Designing an antibody Fv against a DUF2922 domain protein

A histidine at the end of a helix, the only histidine in the target, lies where the antibody's heavy and light chains meet. The target is a DUF2922 domain-containing protein from Bacillales, and the site comprises that helix and nearby loop and strand residues.

Target sequence: MAKTLELIFTTTAGKDVTLSVDEPRADVTDAELIAGMQAIITHNVFEVEGSPLGTVKGARVVERNIVEYQV

Starting Fv: VH: QVQLVQSGGEVKKPGASVKVSCKASGYSFSVLPISWVRQAPGQGLEWMGWILDLTSKTNYEQKFQGRVTMTTDTSTGTAYMELRSLTSDDTAVYYCARPEFPEDPWRLGAELDVWGQGTTVTVSS VL: DIQLTQSPDSLAVSLGERATINCKSSQSLYDDVLKVEQLAWYQQKPGQPPKLLIYWASTRASGVPDRFSGSGSGTDFTLTISSLQAEDVAVYYCQQSVTRTYTFGGGTKVDIK

Folding the sequences together gives this model.
């Protein structure tokens, strides 16, 4: 299953916004990730209902694993 | 120390395309934004656009919309700028630039601290 | 779009004297999200790429001599060279980054009188 890096922000209006990056590099450090997310805020690339991204809330890697049971 | 090394100068005919490369050395900073700036002979600096490598999001200055494509290759630490449908007005030195990786990543700004040496593109018949 | 107007277009200053360059913006450059003035100053010598001098209006970049200082807020910004040296002969540009599209000023050429 493909891994997805979820970048979680809060807009200036207080809404949570998640941006997804497919197949992230395994070797991205915490400092690089913070810098990359700050770059997204600094470059003002995304708005929700007129409100830009304001702060970094978090980041996570999401991976789906399926275990099949014989029932 | 981070250095940006650009591809060599090119001479092109009107209507052709050019693709300029910009390779980072030193630390791996592929997640940092990269801007492209050009300067026609005797003229000032003209921002063309930026690419945010982490998301592959781009933003181009309006006059270049439809003619420019900015990409990155994370595995080699290389950024590319392709400009299509060249005219003599596109004769310029083309620079890549980006911030230095900050001591405090929460402080990352939009300043262009590290510049490539420039690539001269000459468009003539 | 944010327009940046630099003044003067050129100036000649005696060695050791003060040089003052102004940059005026059509809109405030204060970034409410980052809480900084999003204005930078660059120096460009002939045949070289630009070099960052000042960012956030007044913060000197690493390795930039103390004689370079930036000031201002909102729409009015100033670059000051307190004691001009021979190596400071260059063109100086201001640049805003408060919007998604960056804007450079038209440049100010500094020469020795």
């Amino acid at each position: 299953m493909a891994k997805t890096l979820e970048l979680i922000f809060t807009t200036t209006a207080g809404k949570d916004v998640t941006l997804s990056v497919d197949e992230p590099r395994a070797d991205v450090t915490d400092a690089e990730l913070i810098a990359g997310m700050q770059a997204i805020i600094t470059h003002n690339v995304f708005e929700v209902e007129g409100s830009p991204l304001g702060t970094v809330k978090g980041a996570r890697v999401v991976e789906r694993n399926i275990v099949e049971y014989q029932v | 120390q981070v250095q940006l090394v650009q591809s060599g100068g090119e001479v092109k005919k009107p209507g052709a395309s050019v693709k300029v490369s910009c390779k980072a050395s030193g630390y791996s900073f592929s997640v940092l934004p990269i801007s492209w700036v050009r300067q026609a002979p005797g003229q000032g600096l003209e921002w063309m656009g930026w690419i945010l490598d982490l998301t592959s999001k781009t933003n181009y200055e309006q006059k270049f919309q439809g003619r420019v494509t900015m990409t990155t290759d994370t595995s080699t630490g290389t950024a590319y700028m392709e400009l299509r449908s060249l005219t003599s007005d596109d004769t310029a030195v083309y620079y890549c630039a980006r911030p230095e990786f900050p001591e405090d990543p929460w402080r990352l700004g939009a300043e262009l601290d590290v510049w490539g040496q420039g690539t001269t593109v000459t468009v003539s018949s | 779009d944010i327009q940046l107007t630099q003044s003067p277009d050129s100036l000649a200053v005696s060695l050791g004297e003060r040089a003052t360059i102004n940059c005026k913006s059509s809109q405030s450059l204060y970034d409410d999200v980052l809480k900084v003035e999003q204005l930078a100053w660059y120096q460009q010598k002939p045949g070289q790429p630009p070099k960052l001098l000042i960012y956030w209006a007044s913060t000197r970049a690493s390795g930039v001599p103390d004689r370079f200082s930036g000031s201002g807020s909102g729409t009015d910004f100033t670059l000051t060279i307190s004691s001009l040296q021979a190596e400071d002969v260059a063109v100086y540009y201001c640049q805003q980054s408060v919007t998604r599209t960056y804007t450079f000023g038209g440049g100010t050429k500094v020469d020795i009188k």

All structures and binding effects here are computed by a model rather than measured. Numbering runs sequentially along each chain. Each trial is made from, and compared with, the best design so far, called the parent sequence.

If the binder undergoes heavy-chain Gly109Leu, its complex is predicted to form far less readily. This CDR-H3 glycine only grazes target Thr42, and the variant cannot be placed reliably. There may be no room for leucine, or the loop may need glycine's backbone freedom.

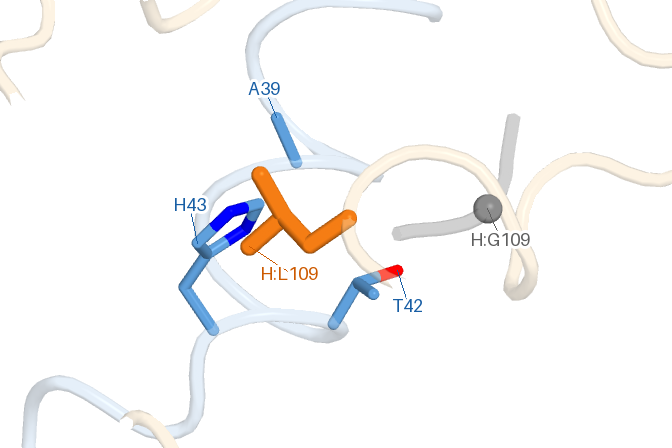
Heavy-chain Gly109Leu is overlaid on the parent pose near target Ala39, Thr42 and His43, with the old residue gray, the new orange and the target blue. Each close-up shows one of several predicted models, with close polar atoms joined by dashes; the discussion ignores those that don't recur across predictions.

According to the model, heavy-chain Pro33Ala + heavy-chain Pro105Leu + light-chain Ser97Gly likely diminishes binding greatly. Both prolines rest on the target helix, Pro33 against Ala39 and His43, and Pro105 against Ala31, Ile34 and Ala35. The serine has no stable contact. With three changes and no dependable structure, the loss cannot be assigned to one.

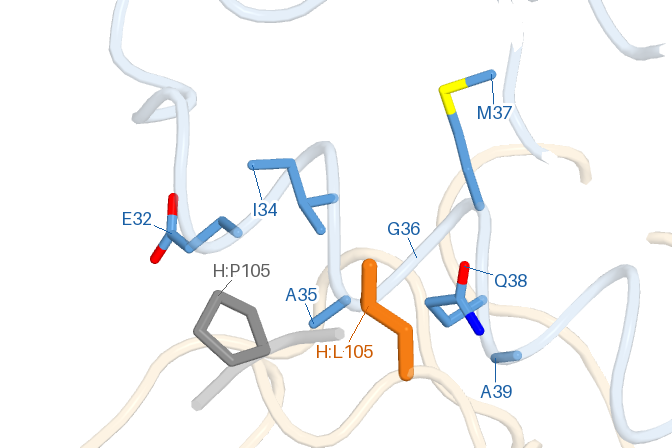
Heavy-chain Pro105Leu is overlaid on the parent pose near target Ile34, Ala35 and Gln38.

Heavy-chain Leu52Tyr is a large predicted regression from the parent sequence. This CDR-H2 leucine sits among target Ile40, His43 and Val45. The variant has no clear placement, suggesting that a bulky ring with a polar tip fits poorly here.

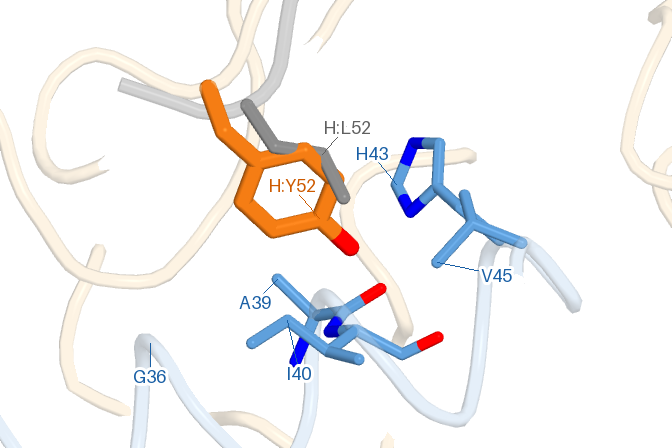
Heavy-chain Leu52Tyr is overlaid on the parent pose near target Ile40, His43 and Val45.

Given light-chain Tyr102Phe, predicted binding rises, and the change is carried forward. In CDR-L3, ring packing on target His43 replaces a hydrogen bond to it, while the backbone of light-chain Val98 gains a hydrogen bond to target Asn44. Removing the hydroxyl may let the loop settle better, so a hydrogen bond is not always worth keeping.

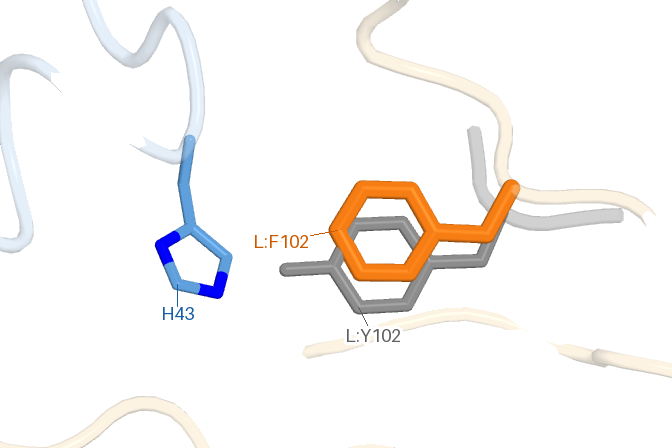
Light-chain Tyr102Phe is shown beside target His43.

What heavy-chain Leu54Asp does is sharply reduce modelled binding. This CDR-H2 leucine lies against target Val21 and Gly36, and the variant yields no trustworthy complex. Burying a carboxylate on a nonpolar patch probably strips away its water with nothing in return.

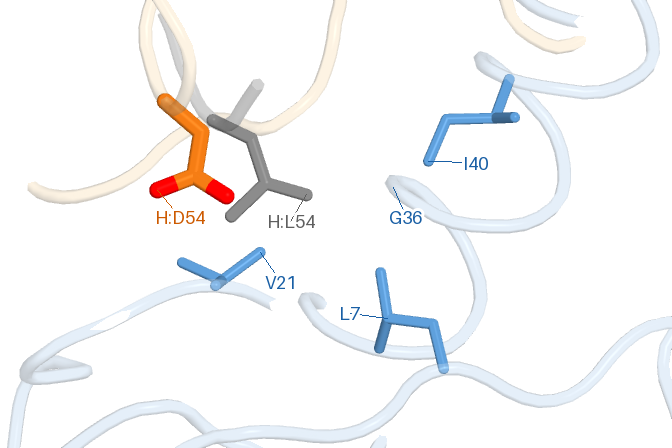
Heavy-chain Leu54Asp is overlaid on the parent pose near target Leu7, Val21 and Gly36.

With heavy-chain Pro33Ala alone, the complex is expected to form much less readily. No reliable arrangement emerges, so this CDR-H1 change is damaging even without its earlier companions. The proline ring probably both fills the space against target Ala39 and His43 and stiffens its loop.

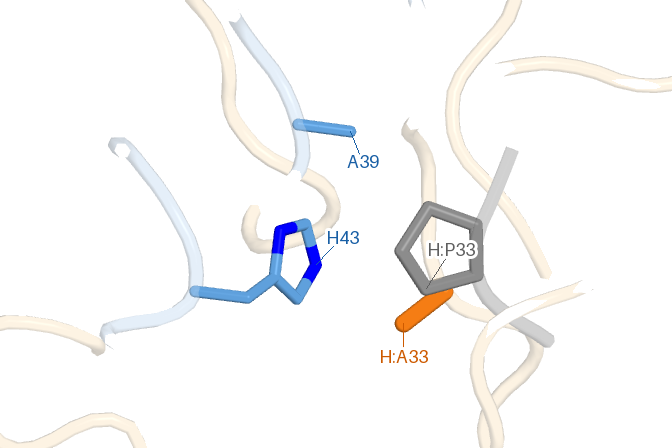
Heavy-chain Pro33Ala is overlaid on the parent pose near target Ala39 and His43.

The model indicates that heavy-chain Thr55Val likely enhances binding, and it joins the parent sequence. Both residues contact target Ile40 from CDR-H2, although heavy-chain Leu54 now loses target Val21. Valine keeps threonine's branched shape but has a methyl in place of the hydroxyl, which plausibly suits a hydrophobic neighbour.

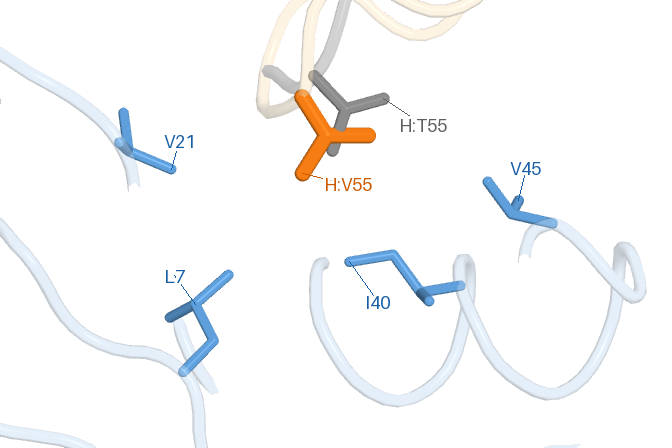
Heavy-chain Thr55Val is shown with target Leu7, Val21, Ile40 and Val45.

Light-chain Thr101Asp brings essentially no predicted difference and is not kept. Neither residue at this CDR-L3 position holds a contact with the target, which may be why the charge is tolerated. Heavy-chain Val55 picks up target Phe46 without evident benefit.

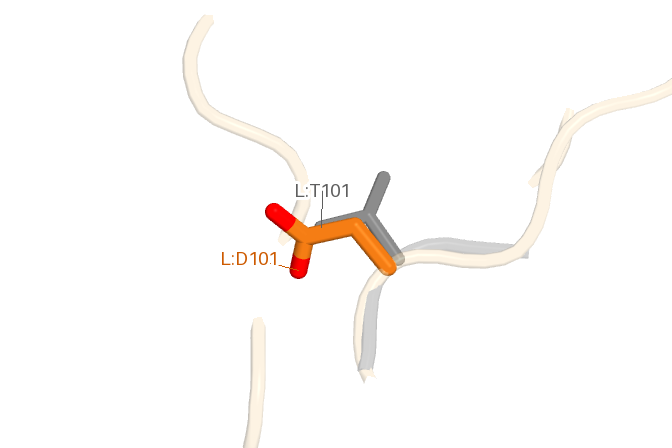
Light-chain Thr101Asp is shown with no target residue close enough to draw.

Given heavy-chain Val31Ile, computed binding stays about level, and valine remains. Either side chain leans on target Glu32 from CDR-H1. Heavy-chain Ser30 loses its hydrogen bond to target Arg25, and heavy-chain Leu54 leaves target Leu7, apparently at little net cost.

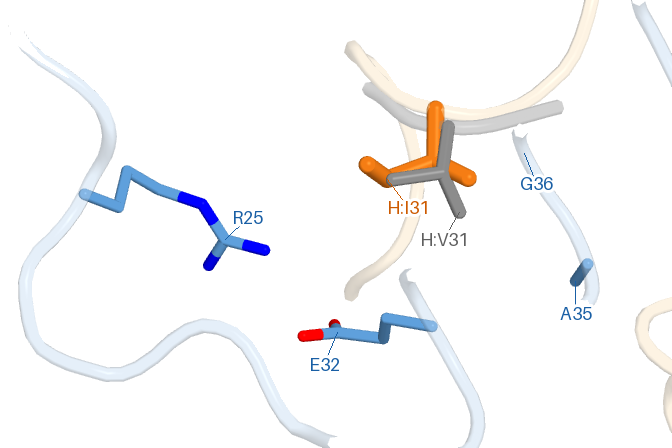
Heavy-chain Val31Ile is shown with target Arg25, Glu32 and Ala35.

The effect of heavy-chain Leu52Tyr + heavy-chain Pro105Lys + light-chain Arg100Lys is to reduce predicted binding greatly. Where leucine by now only brushes target Ile40 and Val45, tyrosine meets target Ala39 and Ile40 and hydrogen-bonds to the Gly36 backbone. However, heavy-chain Lys105 gives up proline's helix contacts, and light-chain Lys100 loses arginine's hydrogen bonds to the backbone of target Asn44 and Val45. Heavy-chain Pro33 also parts from target Ala39. The losses seem to outweigh the gains, though their shares are unknown.

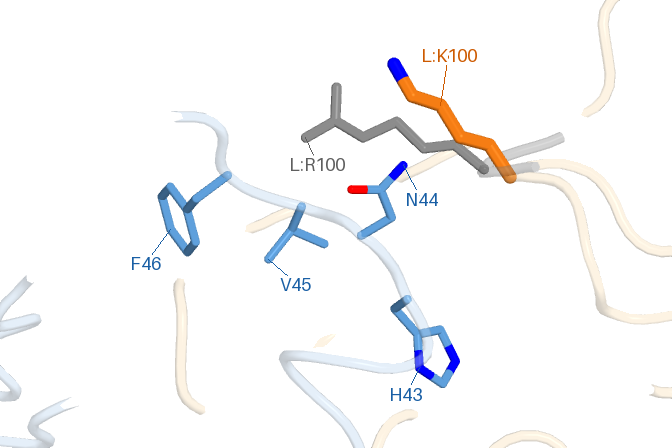
Light-chain Arg100Lys is shown with target His43, Asn44, Val45 and Phe46.

If the binder takes light-chain Ser97Asp + Arg100Tyr + Phe102Asn, the complex is predicted to form less readily. Within CDR-L3, Asp97 loses serine's faint touch on target Thr42, Tyr100 rests on target Asn44 without arginine's hydrogen bonds, and Asn102 lacks the ring contact with target His43. Any of these could contribute.

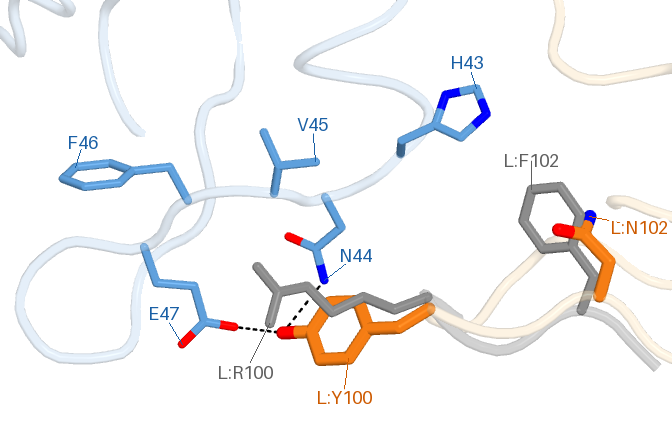
Light-chain Arg100Tyr + Phe102Asn is shown with target His43, Asn44 and Val45.

By the model's account, heavy-chain Trp106Lys likely has little effect on binding, and it is not adopted. The CDR-H3 tryptophan covers target Ile34, Gln38 and Val56, with a backbone hydrogen bond to Gln38, whereas lysine keeps only Ile34. New heavy-chain contacts with target Val28, Ala35 and Phe46 may compensate, or the large ring may contribute less than its size suggests.

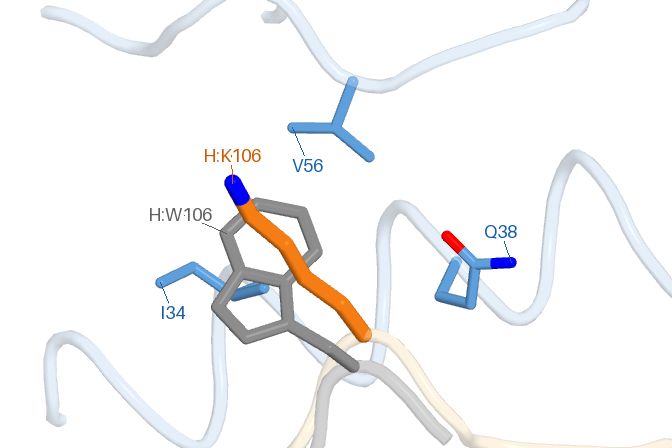
Heavy-chain Trp106Lys is shown with target Ile34, Gln38 and Val56.

Heavy-chain Val31Met + Pro33Gly + Trp106Pro marks a steep computed decline from the parent sequence. Methionine extends beyond target Glu32 to Leu33 and Gly36, but the new glycine and proline hold no lasting contacts. Losing heavy-chain Pro33 is a reasonable suspect given the alanine result, although this trial does not isolate it.

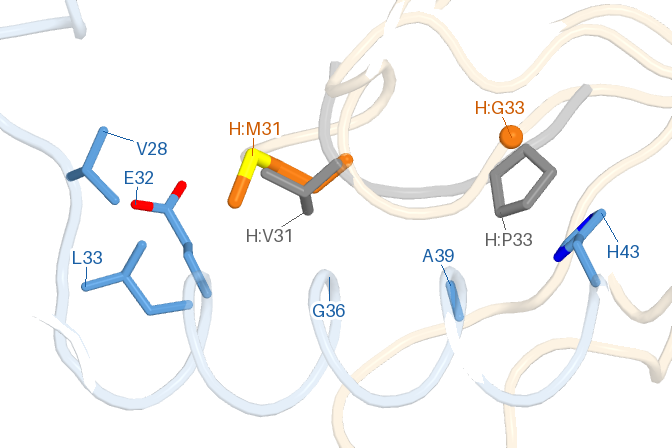
Heavy-chain Val31Met + Pro33Gly is shown with target Glu32, Leu33, Gly36, Ala39 and His43.

With heavy-chain Lys57Thr, predicted binding holds roughly steady, and lysine stays. Both CDR-H2 residues touch target Val45, so this contact seems to need neither lysine's length nor its charge.

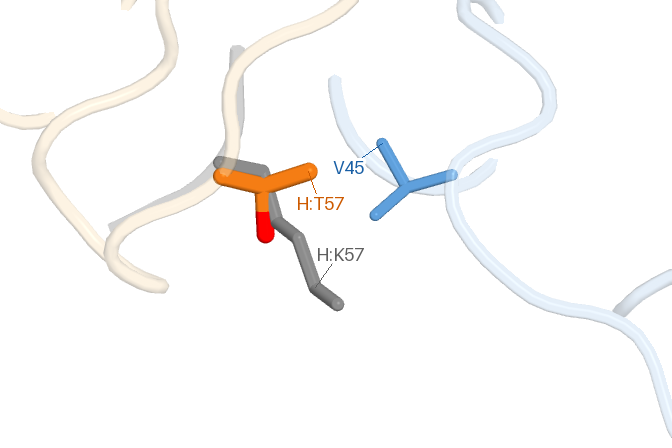
Heavy-chain Lys57Thr is shown beside target Val45.

What heavy-chain Pro105Phe does is weaken modelled binding. Phenylalanine still meets target Ala31, Ile34 and Ala35, but heavy-chain Phe101 loses target Ala31 and heavy-chain Trp106 loses its packing against target Gln38. Despite new contacts elsewhere with target Ala35 and Pro52, the larger ring may unsettle its CDR-H3 neighbours.

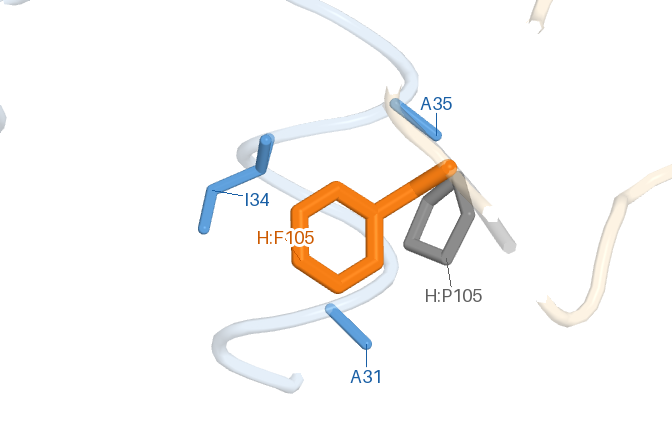
Heavy-chain Pro105Phe is shown with target Ala31, Ile34 and Ala35.

After heavy-chain Leu54Gly + heavy-chain Ala110Gly + light-chain Phe102Asn, the complex is expected to form far less readily. In the parent sequence, the leucine contacts target Leu7 and Gly36, the alanine skims target Thr42 and His43, and the phenylalanine lies on that same histidine. The variant cannot be positioned with confidence, perhaps because so much nonpolar surface goes at once.

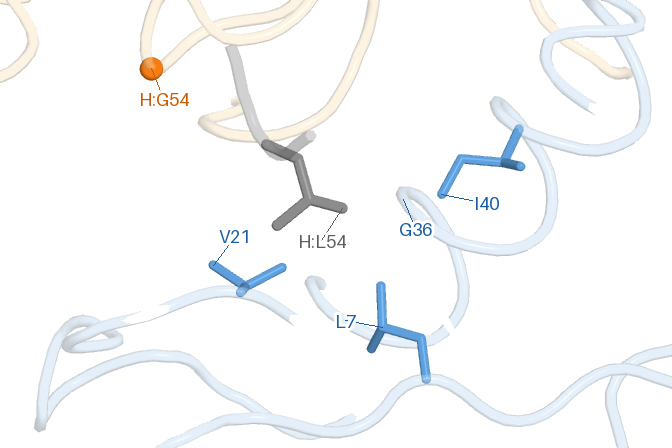
Heavy-chain Leu54Gly is overlaid on the parent pose near target Leu7, Val21 and Gly36.

The model suggests that heavy-chain Ser30Asp + heavy-chain Trp106Arg + light-chain Gln38Arg likely enhances binding, and all three are kept. Heavy-chain Asp30 turns a hydrogen bond with target Arg25 into a salt bridge. In CDR-L1, light-chain Arg38 presses against target Thr42 and hydrogen-bonds to its backbone, where glutamine hardly reaches. Heavy-chain Arg106 keeps only target Ile34, as lysine does, while heavy-chain Val55 and Ala110 gain target Phe46 and His43 respectively. The new polar contacts are a plausible explanation, but none of these changes is tested alone.

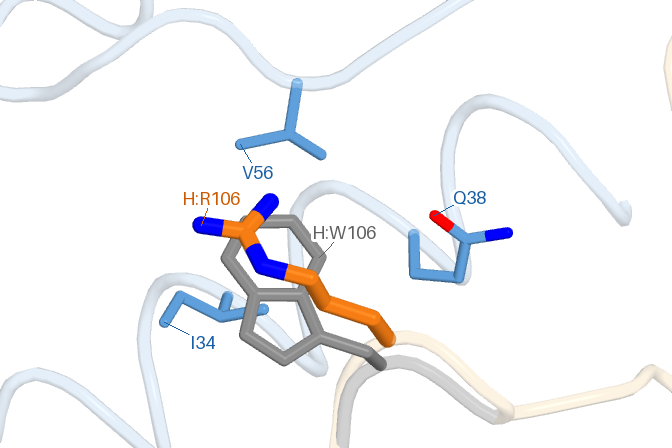
Heavy-chain Trp106Arg is shown with target Ile34, Gln38 and Val56.

The best design overall carries heavy-chain Ser30Asp + Thr55Val + Trp106Arg and light-chain Gln38Arg + Tyr102Phe. It is predicted to bind far better than the starting Fv, with moderate confidence in the modelled interface.

Final Fv: VH: QVQLVQSGGEVKKPGASVKVSCKASGYSFDVLPISWVRQAPGQGLEWMGWILDLVSKTNYEQKFQGRVTMTTDTSTGTAYMELRSLTSDDTAVYYCARPEFPEDPRRLGAELDVWGQGTTVTVSS VL: DIQLTQSPDSLAVSLGERATINCKSSQSLYDDVLKVERLAWYQQKPGQPPKLLIYWASTRASGVPDRFSGSGSGTDFTLTISSLQAEDVAVYYCQQSVTRTFTFGGGTKVDIK

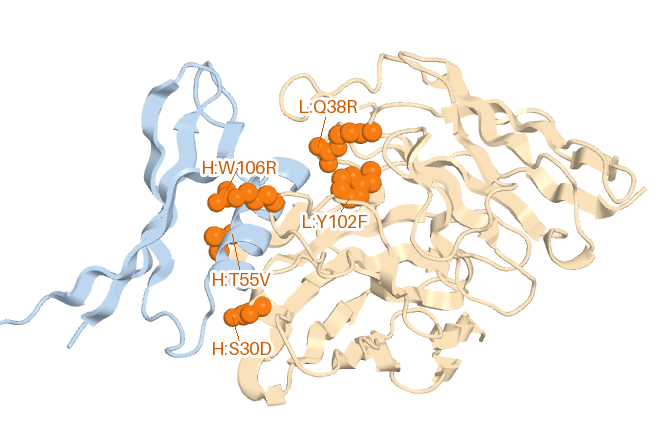
The whole final complex is shown with the target pale blue, the binder pale orange and the side chains that differ from the start as orange spheres.

The predictions favor compact, nonpolar side chains along the target helix. Heavy-chain Pro33 and Pro105 fit its alanine-rich face, while heavy-chain Leu52, Leu54 and Val55 suit the patch around target Gly36 and Ile40. At target His43, light-chain position 102 does better with phenylalanine than with tyrosine.

Around this core, the favored design has polar partners: heavy-chain Asp30 opposite target Arg25, and light-chain Arg38 and Arg100 reaching the backbone of target Thr42 and Asn44. Support for these comes only from combined changes. Heavy-chain positions 31, 57 and 106 and light-chain position 101 tolerate the single changes tried. On the heavy chain, the predictions argue against removing Pro33, placing a negative charge at position 54, or adding bulk at positions 52, 105 and 109.